The target is a DUF4440 domain-containing protein from Bacteroidota. The binding site centers on a loop rich in charged residues and extends over neighboring helix, strand and loop segments.

Target sequence: MRNCVLTLLLLSLSYFAIAQSKADQDEIYGILNRQNGDWNRGDVKSFMKGYWESDSLMFVGKNGVTYGYNQTYENYLKRYPDRASMGTLKFEFINLTFPAKNAAFLVGKWNLTRPEKGDIGGHYTLLWKKIKGKWLIICDHSS

Starting antibody Fv: VH: QVQLVQSGAEVKKPGSSVKVSCKASGGTSDSKVFHWVRQAPGQGLEWIGRINAKNGKTNYNQKFKGRATITADKSTSTAYMELSSLRSEDTAVYYCARLFVKKGRYRKYWGQGTLVTVSS VL: QIQLTQSPSSLSASVGDRVTITCSASSSVNEIYWYQQKPGKAPKAWIYYTNNLYSGVPSRFSGSGSGTDYTLTISSLQPEDFATYYCQQLFEPPYTFGGGTKVEIK

A model of the two together, with the target as the first chain:
């Protein structure tokens, strides 16, 4: 009797853990797909909603580290001042891992198709943290 | 003043090749992309391909892949479009087009066109 | 490949008429570009990013739309507006044009 109950409890816990991981993956990919759509509408303000709204946010680019949500937003506006510069964004998701329950690490590629200004692209890594029930990007390293 | 100046009209026999040039002058731009478009007599506009003259990367309309070759010379600000294995259906005016940007102002320029006539 | 269907293919109108030309994409695009072409001439860039007029384009022209459905409108047709108008998508290669709309004198 006790051994059967313990076995059933362990099986149900494994099932819930698998379901939790799937839900977290779906949320993270959903945020990135929403960002992709926001970019392609020219909506940088909405695109920023994927990022942690904090002075501690890190964005690592070719010219060094930007600290803070507001400075990251201003840098996007300076670098991409119009639709020709923004182009059409496409993400390719390479790998997503969960080093902890509330932490995720995503590796991907990005491409901006810019018919008039020429295409640019690269790779990125995103460190995510689940903060108050929401997955947010806390460090973006794009090259 | 900004201009795209194309090479002159050509008459070609079926099975031969043609190379059309397009020289950009009179402006500065972050954009180095040339587009090639053609228009057969009495017909609409058909996109052939583009080249990023900064890095040589091209995209082609699949219809022309294997027959069209687009190149650029960055030092002379000139793009070239070569079409091989010409047929009578290739008779058209061939245009180059390019966006110029100066102080946030956008101007899209077209070359004057190059008539290519393919006849036996 | 994204197809652009312009409607109508031709129209006859009088000076002063309001004219509307449509451009329908076979799948969603971000924006549409418009060109004006007169016989024997190269096309001229007319509207970019759906609703922005290039410099020198008269204010009687406007563009609108989203997704798959886009329009070019001339609020009061003038003699110099009789031309063929083409739409183009720059969303994905091949960067296709619509079939054109010829605007003629009635």
């Amino acid at each position: 009797m006790r051994n059967c109950v313990l076995t059933l409890l362990l099986l149900s816990l494994s099932y819930f853990a698998i379901a939790q991981s799937k839900a977290d993956q779906d949320e993270i990919y959903g945020i990135l797909n929403r960002q992709n759509g926001d970019w392609n509408r020219g909506d940088v303000k909405s695109f920023m909603k994927g990022y942690w709204e904090s002075d501690s946010l890190m964005f690592v680019g070719k010219n060094g580290v930007t600290y803070g949500y507001n400075q990251t937003y201003e840098n996007y506006l300076k670098r991409y001042p119009d639709r020709a510069s923004m182009g059409t964004l496409k993400f390719e998701f390479i790998n997503l891992t969960f080093p902890a329950k509330n932490a995720a690490f995503l590796v991907g590629k990005w491409n901006l198709t810019r018919p008039e200004k020429g295409d640019i692209g690269g790779h990125y890594t995103l460190l995510w943290k689940k903060i108050k029930g929401k997955w947010l990007i806390i460090c973006d390293h794009s090259s | 003043q900004v201009q795209l100046v194309q090479s002159g009209a050509e008459v070609k026999k079926p099975g031969s090749s043609v190379k059309v040039s397009c020289k950009a002058s009179g402006g500065t731009s972050d954009s180095k992309v040339f587009h090639w478009v053609r228009q057969a007599p009495g017909q609409g506009l058909e996109w052939i391909g583009r080249i990023n003259a900064k890095n040589g990367k091209t995209n082609y309309n699949q219809k022309f892949k294997g027959r069209a070759t687009i190149t650029a010379d960055k030092s002379t600000s000139t793009a070239y479009m070569e079409l091989s294995s010409l047929r009578s259906e290739d008779t058209a005016v061939y245009y180059c087009a390019r966006l110029f940007v100066k102080k946030g102002r956008y101007r899209k320029y077209w070359g004057q066109g190059t008539l290519v006539t393919v006849s036996s | 490949q994204i197809q652009l269907t312009q409607s109508p293919s031709s129209l006859s109108a009088s000076v002063g008429d309001r004219v509307t030309i449509t451009c329908s994409a076979s799948s969603s695009v971000n924006e549409i570009y418009w060109y004006q072409q007169k016989p024997g001439k190269a096309p001229k860039a007319w509207i970019y990013y759906t609703n922005n007029l290039y410099s020198g384009v008269p204010s009687r022209f406007s563009g609108s739309g989203s997704g798959t459905d886009y329009t070019l409108t001339i609020s009061s047709l003038q003699p110099e507006d009789f031309a063929t108008y083409y739409c183009q998508q720059l969303f994905e290669p091949p960067y296709t044009f619509g079939g054109g709309t010829k605007v003629e004198i009635k």

Binder residues carry the prefix H: (heavy chain) or L: (light chain), target residues carry none, and numbering is sequential along each chain. The starting Fv surrounds the loop from Arg114 to Asp119 and also reaches Asp82 to Ala84, Thr88 and Asn40. Each design is made from the template, the best design so far, and compared with it. All structures and binding effects here are computed, not measured.

## Design 1: H:35, H:106 and L:30

H:H35W + H:Y106R + L:N30V appears beneficial to predicted binding. H:Trp35 keeps the histidine's hydrogen bond to the Pro115 backbone, and its larger ring adds packing against Pro115 and Glu116. H:Arg106 trades the tyrosine's contacts with Asp82 and Ala84 for a salt bridge to Glu116. L:Val30 rests against Arg41, replacing hydrogen bonds to Thr88 and the Asn40 backbone. Closer engagement of the central loop may explain the gain, though no single edit can be credited. All three are carried forward.

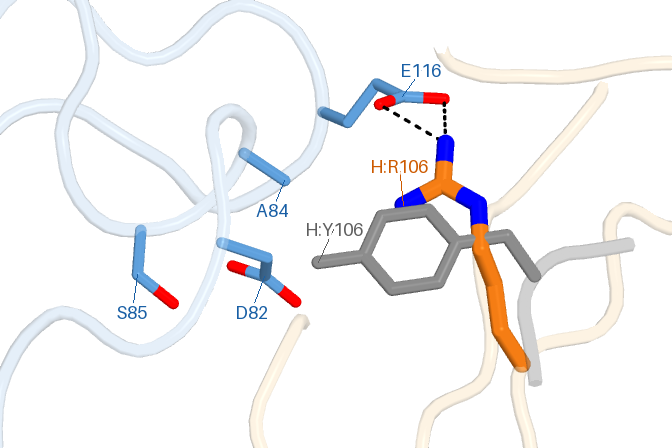
H:Y106R, with the old side chain in gray, the new one in orange and target residues Asp82, Ala84, Ser85 and Glu116 in blue. Here and below, any dashes link polar atoms that lie close in one sampled model; a bond that most other predictions lack is treated as absent in the text.

## Design 2: L:31

When L:E31Y is introduced into the template, predicted binding declines sharply. L:Glu31 lies against Arg83 and forms a salt bridge with it, which a bulky, neutral tyrosine cannot reproduce. The variant has no reliable placement on the target, so the lost charge pairing is an inferred cause. The template is retained.

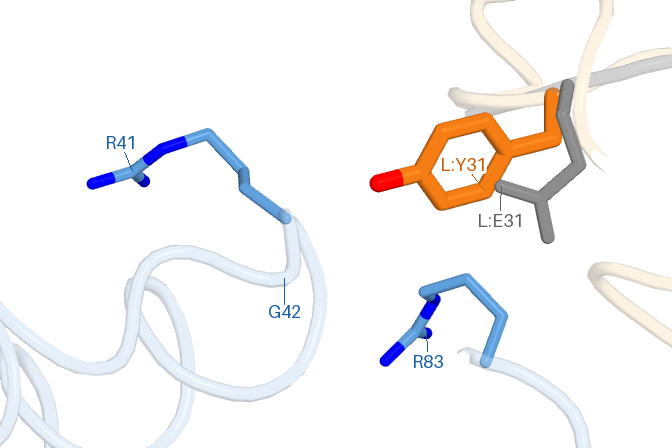
L:E31Y with target residues Arg41, Gly42 and Arg83.

## Design 3: H:32, L:30 and L:31

If the binder takes on H:K32R + L:V30N + L:E31Q, its engagement with the target is expected to be severely impaired. In the template, H:Lys32 has no stable target contact, L:Val30 touches Arg41 and L:Glu31 pairs with Arg83. The new contacts are uncertain. Glutamine keeps roughly the shape of glutamate without its charge, which again suggests a role for the salt bridge, although the other edits may contribute. None is kept.

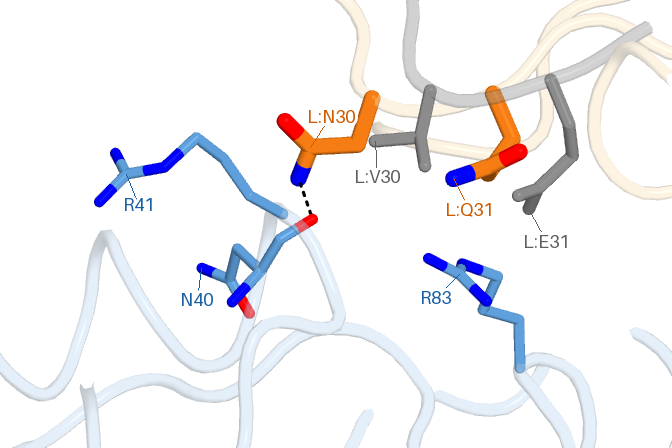
L:V30N + L:E31Q with target residues Asn40, Arg41 and Arg83.

## Design 4: H:35, H:106 and L:90

H:W35H + H:R106Y + L:L90A appears highly detrimental to modelled binding. All three replaced residues touch Glu116, H:Trp35 and L:Leu90 through packing and H:Arg106 through a salt bridge. No dependable complex emerges, but the edits plausibly leave Glu116 less enclosed and short of a positive partner. The template stands.

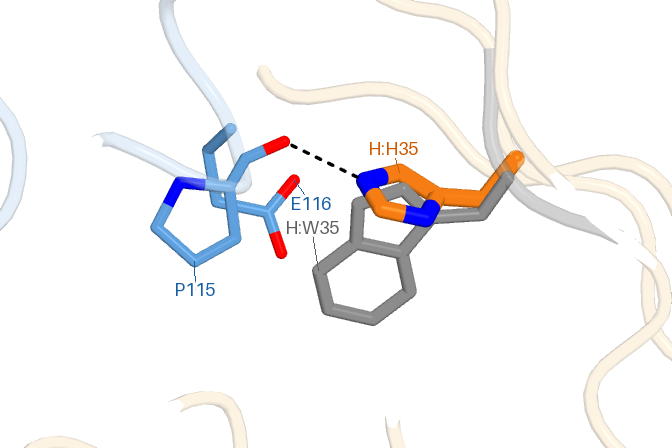
H:W35H with target residues Pro115 and Glu116.

## Design 5: H:103

With H:K103R in the template, computed binding holds about steady. Neither lysine nor arginine makes a persistent target contact here, and the positive charge is conserved. The edit is not adopted.

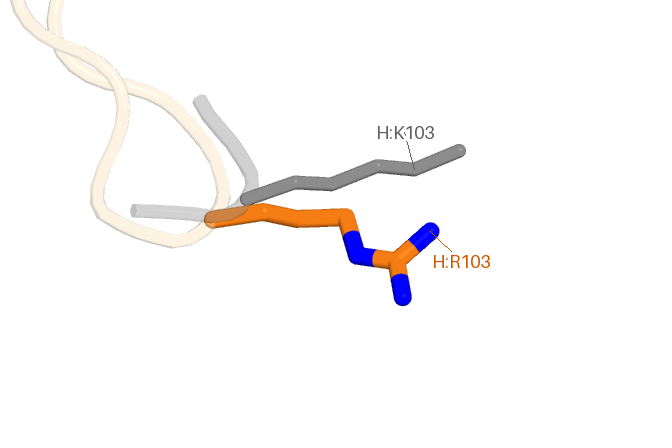
H:K103R, with no target residue near enough to draw.

## Design 6: H:35, H:106 and L:90 revisited

If the binder takes on H:W35H + H:R106Y + L:L90F, its engagement is predicted to be greatly weakened. The heavy-chain reversions again remove the tryptophan ring and the arginine's salt bridge to Glu116, and the binding geometry is unresolved. Because a large residue at L:90 fares poorly just as a small one does, the shared reversions may be responsible, or both replacements may fit worse than leucine. The edits are discarded.

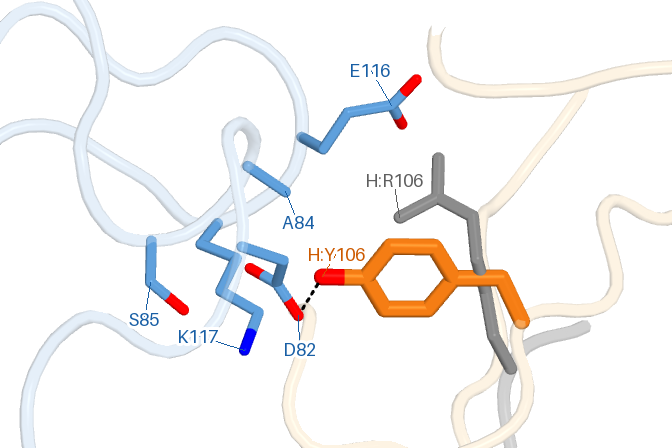
H:R106Y with target residues Asp82, Ala84, Glu116 and Lys117.

## Design 7: H:35

H:W35H alone appears detrimental to predicted binding. Histidine keeps both the backbone hydrogen bond and the packing at Pro115 but no longer reaches Glu116, suggesting that the larger ring fills this space better. The decline is smaller than in designs 4 and 6, so their other edits probably add to the cost. H:Trp35 stays.

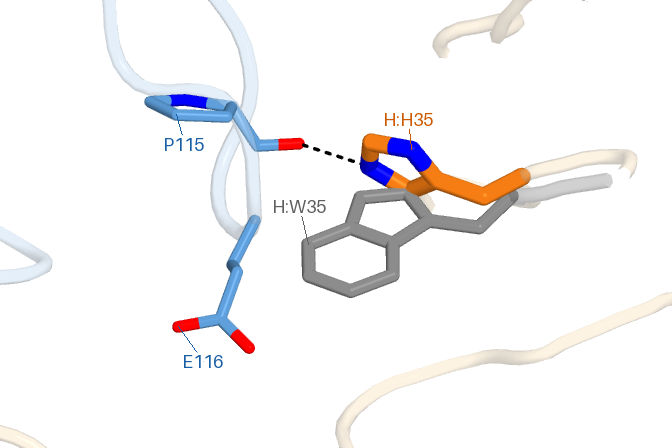
H:W35H beside target residues Pro115 and Glu116.

## Design 8: H:32, H:52 and H:99

When H:K32Y + H:N52D + H:L99H is introduced, modelled binding improves. Contacts at the edited positions change little: H:32 still has no steady partner, H:52 still grazes Gly118 and Asp119, and H:99 still lies against Glu116. Elsewhere, H:Lys57 gains packing and a salt bridge with Asp119, and the L:Phe91 backbone gains a hydrogen bond to Thr88. The benefit may therefore be indirect, and it cannot be assigned to one edit. This design becomes the template.

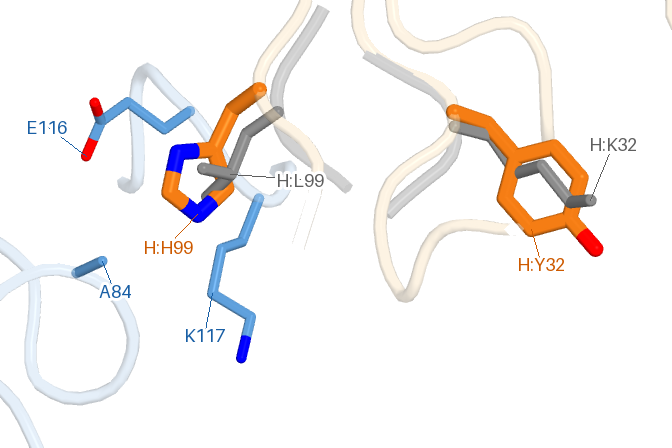
H:L99H + H:K32Y with target residues Ala84, Glu116 and Lys117.

## Design 9: L:52

If the binder takes on L:N52K, its engagement is expected to be enhanced. Neither residue at L:52 holds a target contact, but H:Val101 now packs against Glu116 and hydrogen-bonds to Lys117 through its own backbone. The contacts do not explain how the lysine brings this about. The edit joins the template.

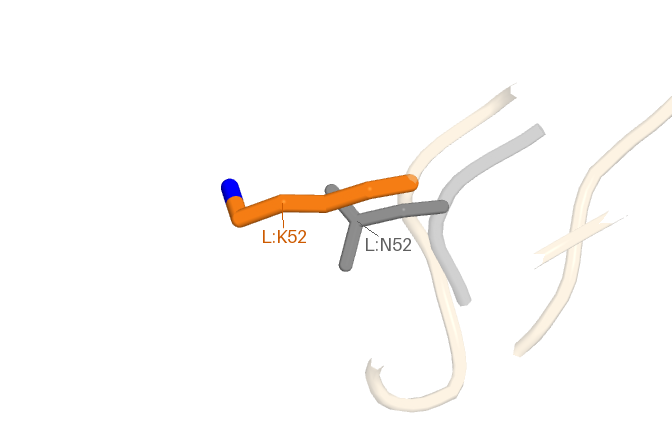
L:N52K, with no target residue within drawing range.

## Design 10: H:99, H:106 and L:91

H:H99L + H:R106Y + L:F91Y appears unfavorable for computed binding. H:Tyr106 exchanges the salt bridge to Glu116 for a hydrogen bond and packing with Lys117. H:Leu99 touches Lys117 as well as Glu116, and L:Tyr91 keeps the backbone hydrogen bond to Thr88. H:Lys108 forms a new salt bridge to Glu116 and H:Trp35 gains packing there, but H:Val101 loses its contacts with Ala84, Glu116 and Lys117. The gains seem not to offset the losses, and the template is unchanged.

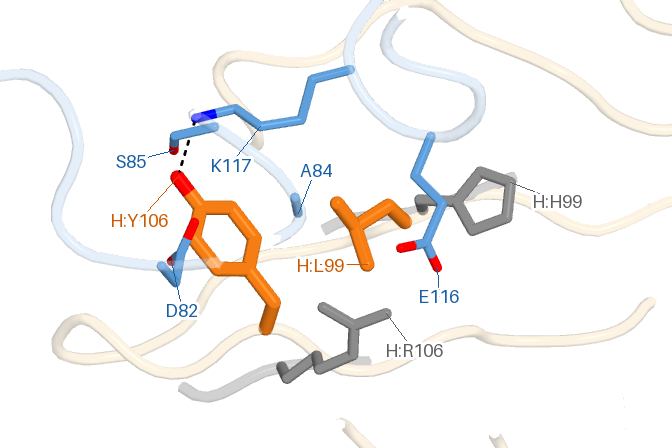
H:R106Y + H:H99L with target residues Asp82, Ala84, Glu116 and Lys117.

## Design 11: L:54, L:90 and L:91

When L:Y54W + L:L90V + L:F91L enters the template, predicted binding falls steeply. The variant cannot be placed with confidence. In the template, L:Tyr54 has no regular target contact and L:Phe91 bonds to Thr88 through its backbone, whereas L:Leu90 packs against Pro115 and Glu116. Shortening that leucine is a plausible cause, though it is not tested alone. The edits are dropped.

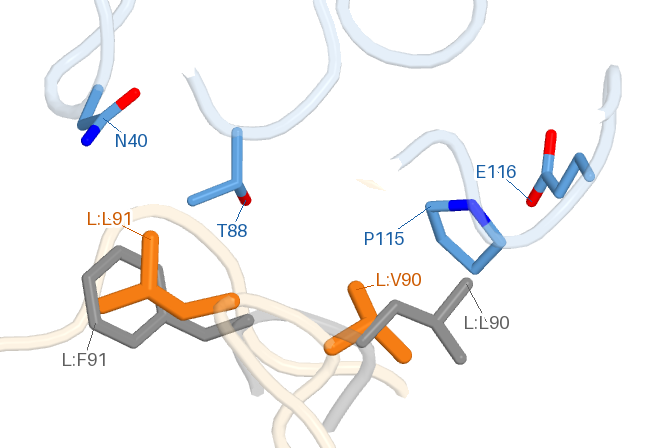
L:F91L + L:L90V with target residues Asn40, Thr88, Pro115 and Glu116.

## Design 12: H:50, L:49 and L:95

If the binder takes on H:R50K + L:Y49A + L:Y95R, its modelled engagement is badly impaired. H:Arg50 bonds to the Arg114 backbone, packs against Pro115 and pairs with Asp119. L:Tyr49 spans Asp82 to Ala84, and L:Tyr95 rests on Pro115. No trustworthy arrangement is found for the variant, perhaps because it loses both aromatic rings and arginine's broad hydrogen-bonding group together. The template is kept.

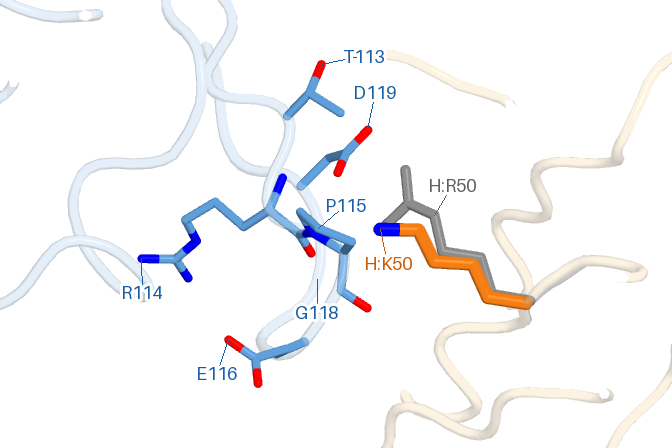
H:R50K, overlaid on the template's pose, with target residues Arg114, Pro115 and Asp119.

## Design 13: H:50, H:57 and L:31

H:R50F + H:K57D + L:E31L appears strongly detrimental to predicted binding. The edits remove the side chains that form salt bridges to Asp119 and Arg83, and H:Asp57 could repel Asp119. The new contacts cannot be established, but the result is consistent with a need for complementary charges. None of the edits is retained.

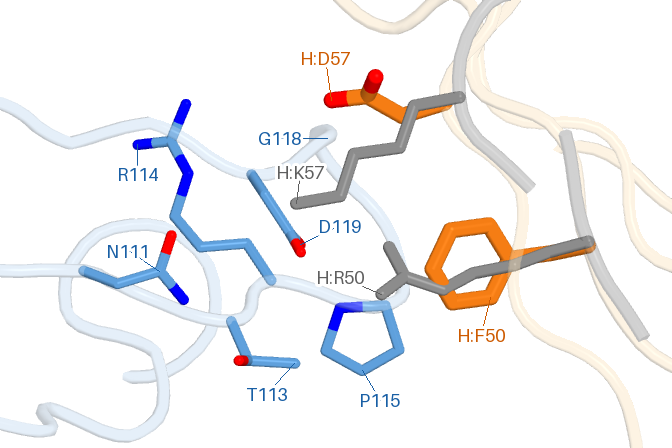
H:R50F + H:K57D, overlaid on the template's pose, with target residues Arg114, Pro115 and Asp119.

## Design 14: H:52, L:33 and L:90

When H:D52L + L:Y33F + L:L90F is introduced, computed binding drops heavily. H:Asp52 only brushes Gly118 and Asp119, and L:Tyr33 has no lasting target contact, leaving L:Leu90 as the most directly engaged of the three. Phenylalanine may crowd Pro115 and Glu116, but the variant's placement is uncertain and the other edits could matter. The template remains in place.

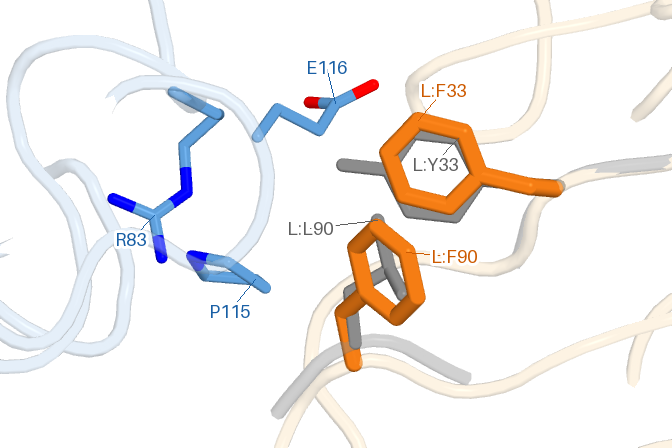
L:L90F + L:Y33F, overlaid on the template's pose, with target residues Arg83, Pro115 and Glu116.

## Design 15: H:33

If the binder takes on H:V33N, its engagement is predicted to be much weaker. Valine packs against Glu116 and Lys117, whereas asparagine touches Pro115 and hydrogen-bonds to the Arg114 and Pro115 backbone. H:Arg50 loses its hold on those same residues and H:Val101 leaves Ala84, although H:Asp52 gains a bond to the Asp119 backbone. Asparagine seems to compete with H:Arg50 while giving up useful nonpolar packing. The edit is rejected.

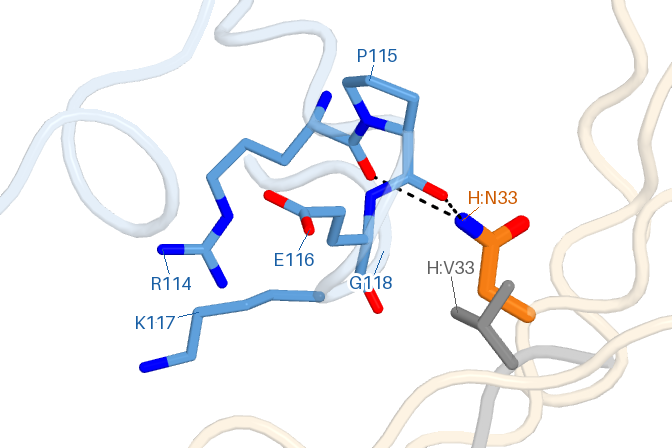
H:V33N with target residues Arg114 to Gly118.

## Final design and target preferences

Design 9 is the best overall, carrying H:K32Y + H:H35W + H:N52D + H:L99H + H:Y106R + L:N30V + L:N52K. Its predicted binding is far better than that of the starting Fv, and its interface is modelled with moderate confidence.

Final sequence: VH: QVQLVQSGAEVKKPGSSVKVSCKASGGTSDSYVFWWVRQAPGQGLEWIGRIDAKNGKTNYNQKFKGRATITADKSTSTAYMELSSLRSEDTAVYYCARHFVKKGRRRKYWGQGTLVTVSS VL: QIQLTQSPSSLSASVGDRVTITCSASSSVVEIYWYQQKPGKAPKAWIYYTNKLYSGVPSRFSGSGSGTDYTLTISSLQPEDFATYYCQQLFEPPYTFGGGTKVEIK

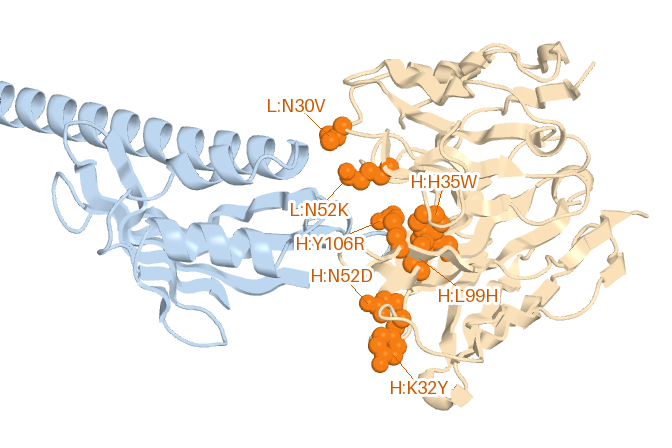
The final complex, with the target in pale blue, the binder in pale orange and side chains that differ from the start as orange spheres.

The predictions favor a binder that packs closely around Pro115, Glu116 and Lys117. Single edits support a large aromatic at H:35 and a small nonpolar side chain at H:33. L:Leu90, L:Tyr95, H:His99 and H:Val101 complete this enclosure, while L:Tyr49 covers Asp82 to Ala84.

They also favor complementary charges: L:Glu31 against Arg83, H:Arg106 against Glu116, and H:Arg50 and H:Lys57 against Asp119. Of these, only L:31 is tested alone. Lysine at L:52 is favored despite having no steady target contact.

The changes to avoid, on these predictions, are removing or reversing those charges and putting a polar residue such as asparagine at H:33, even when it adds hydrogen bonds. Resizing L:Leu90 also looks risky, although that evidence comes entirely from combined edits.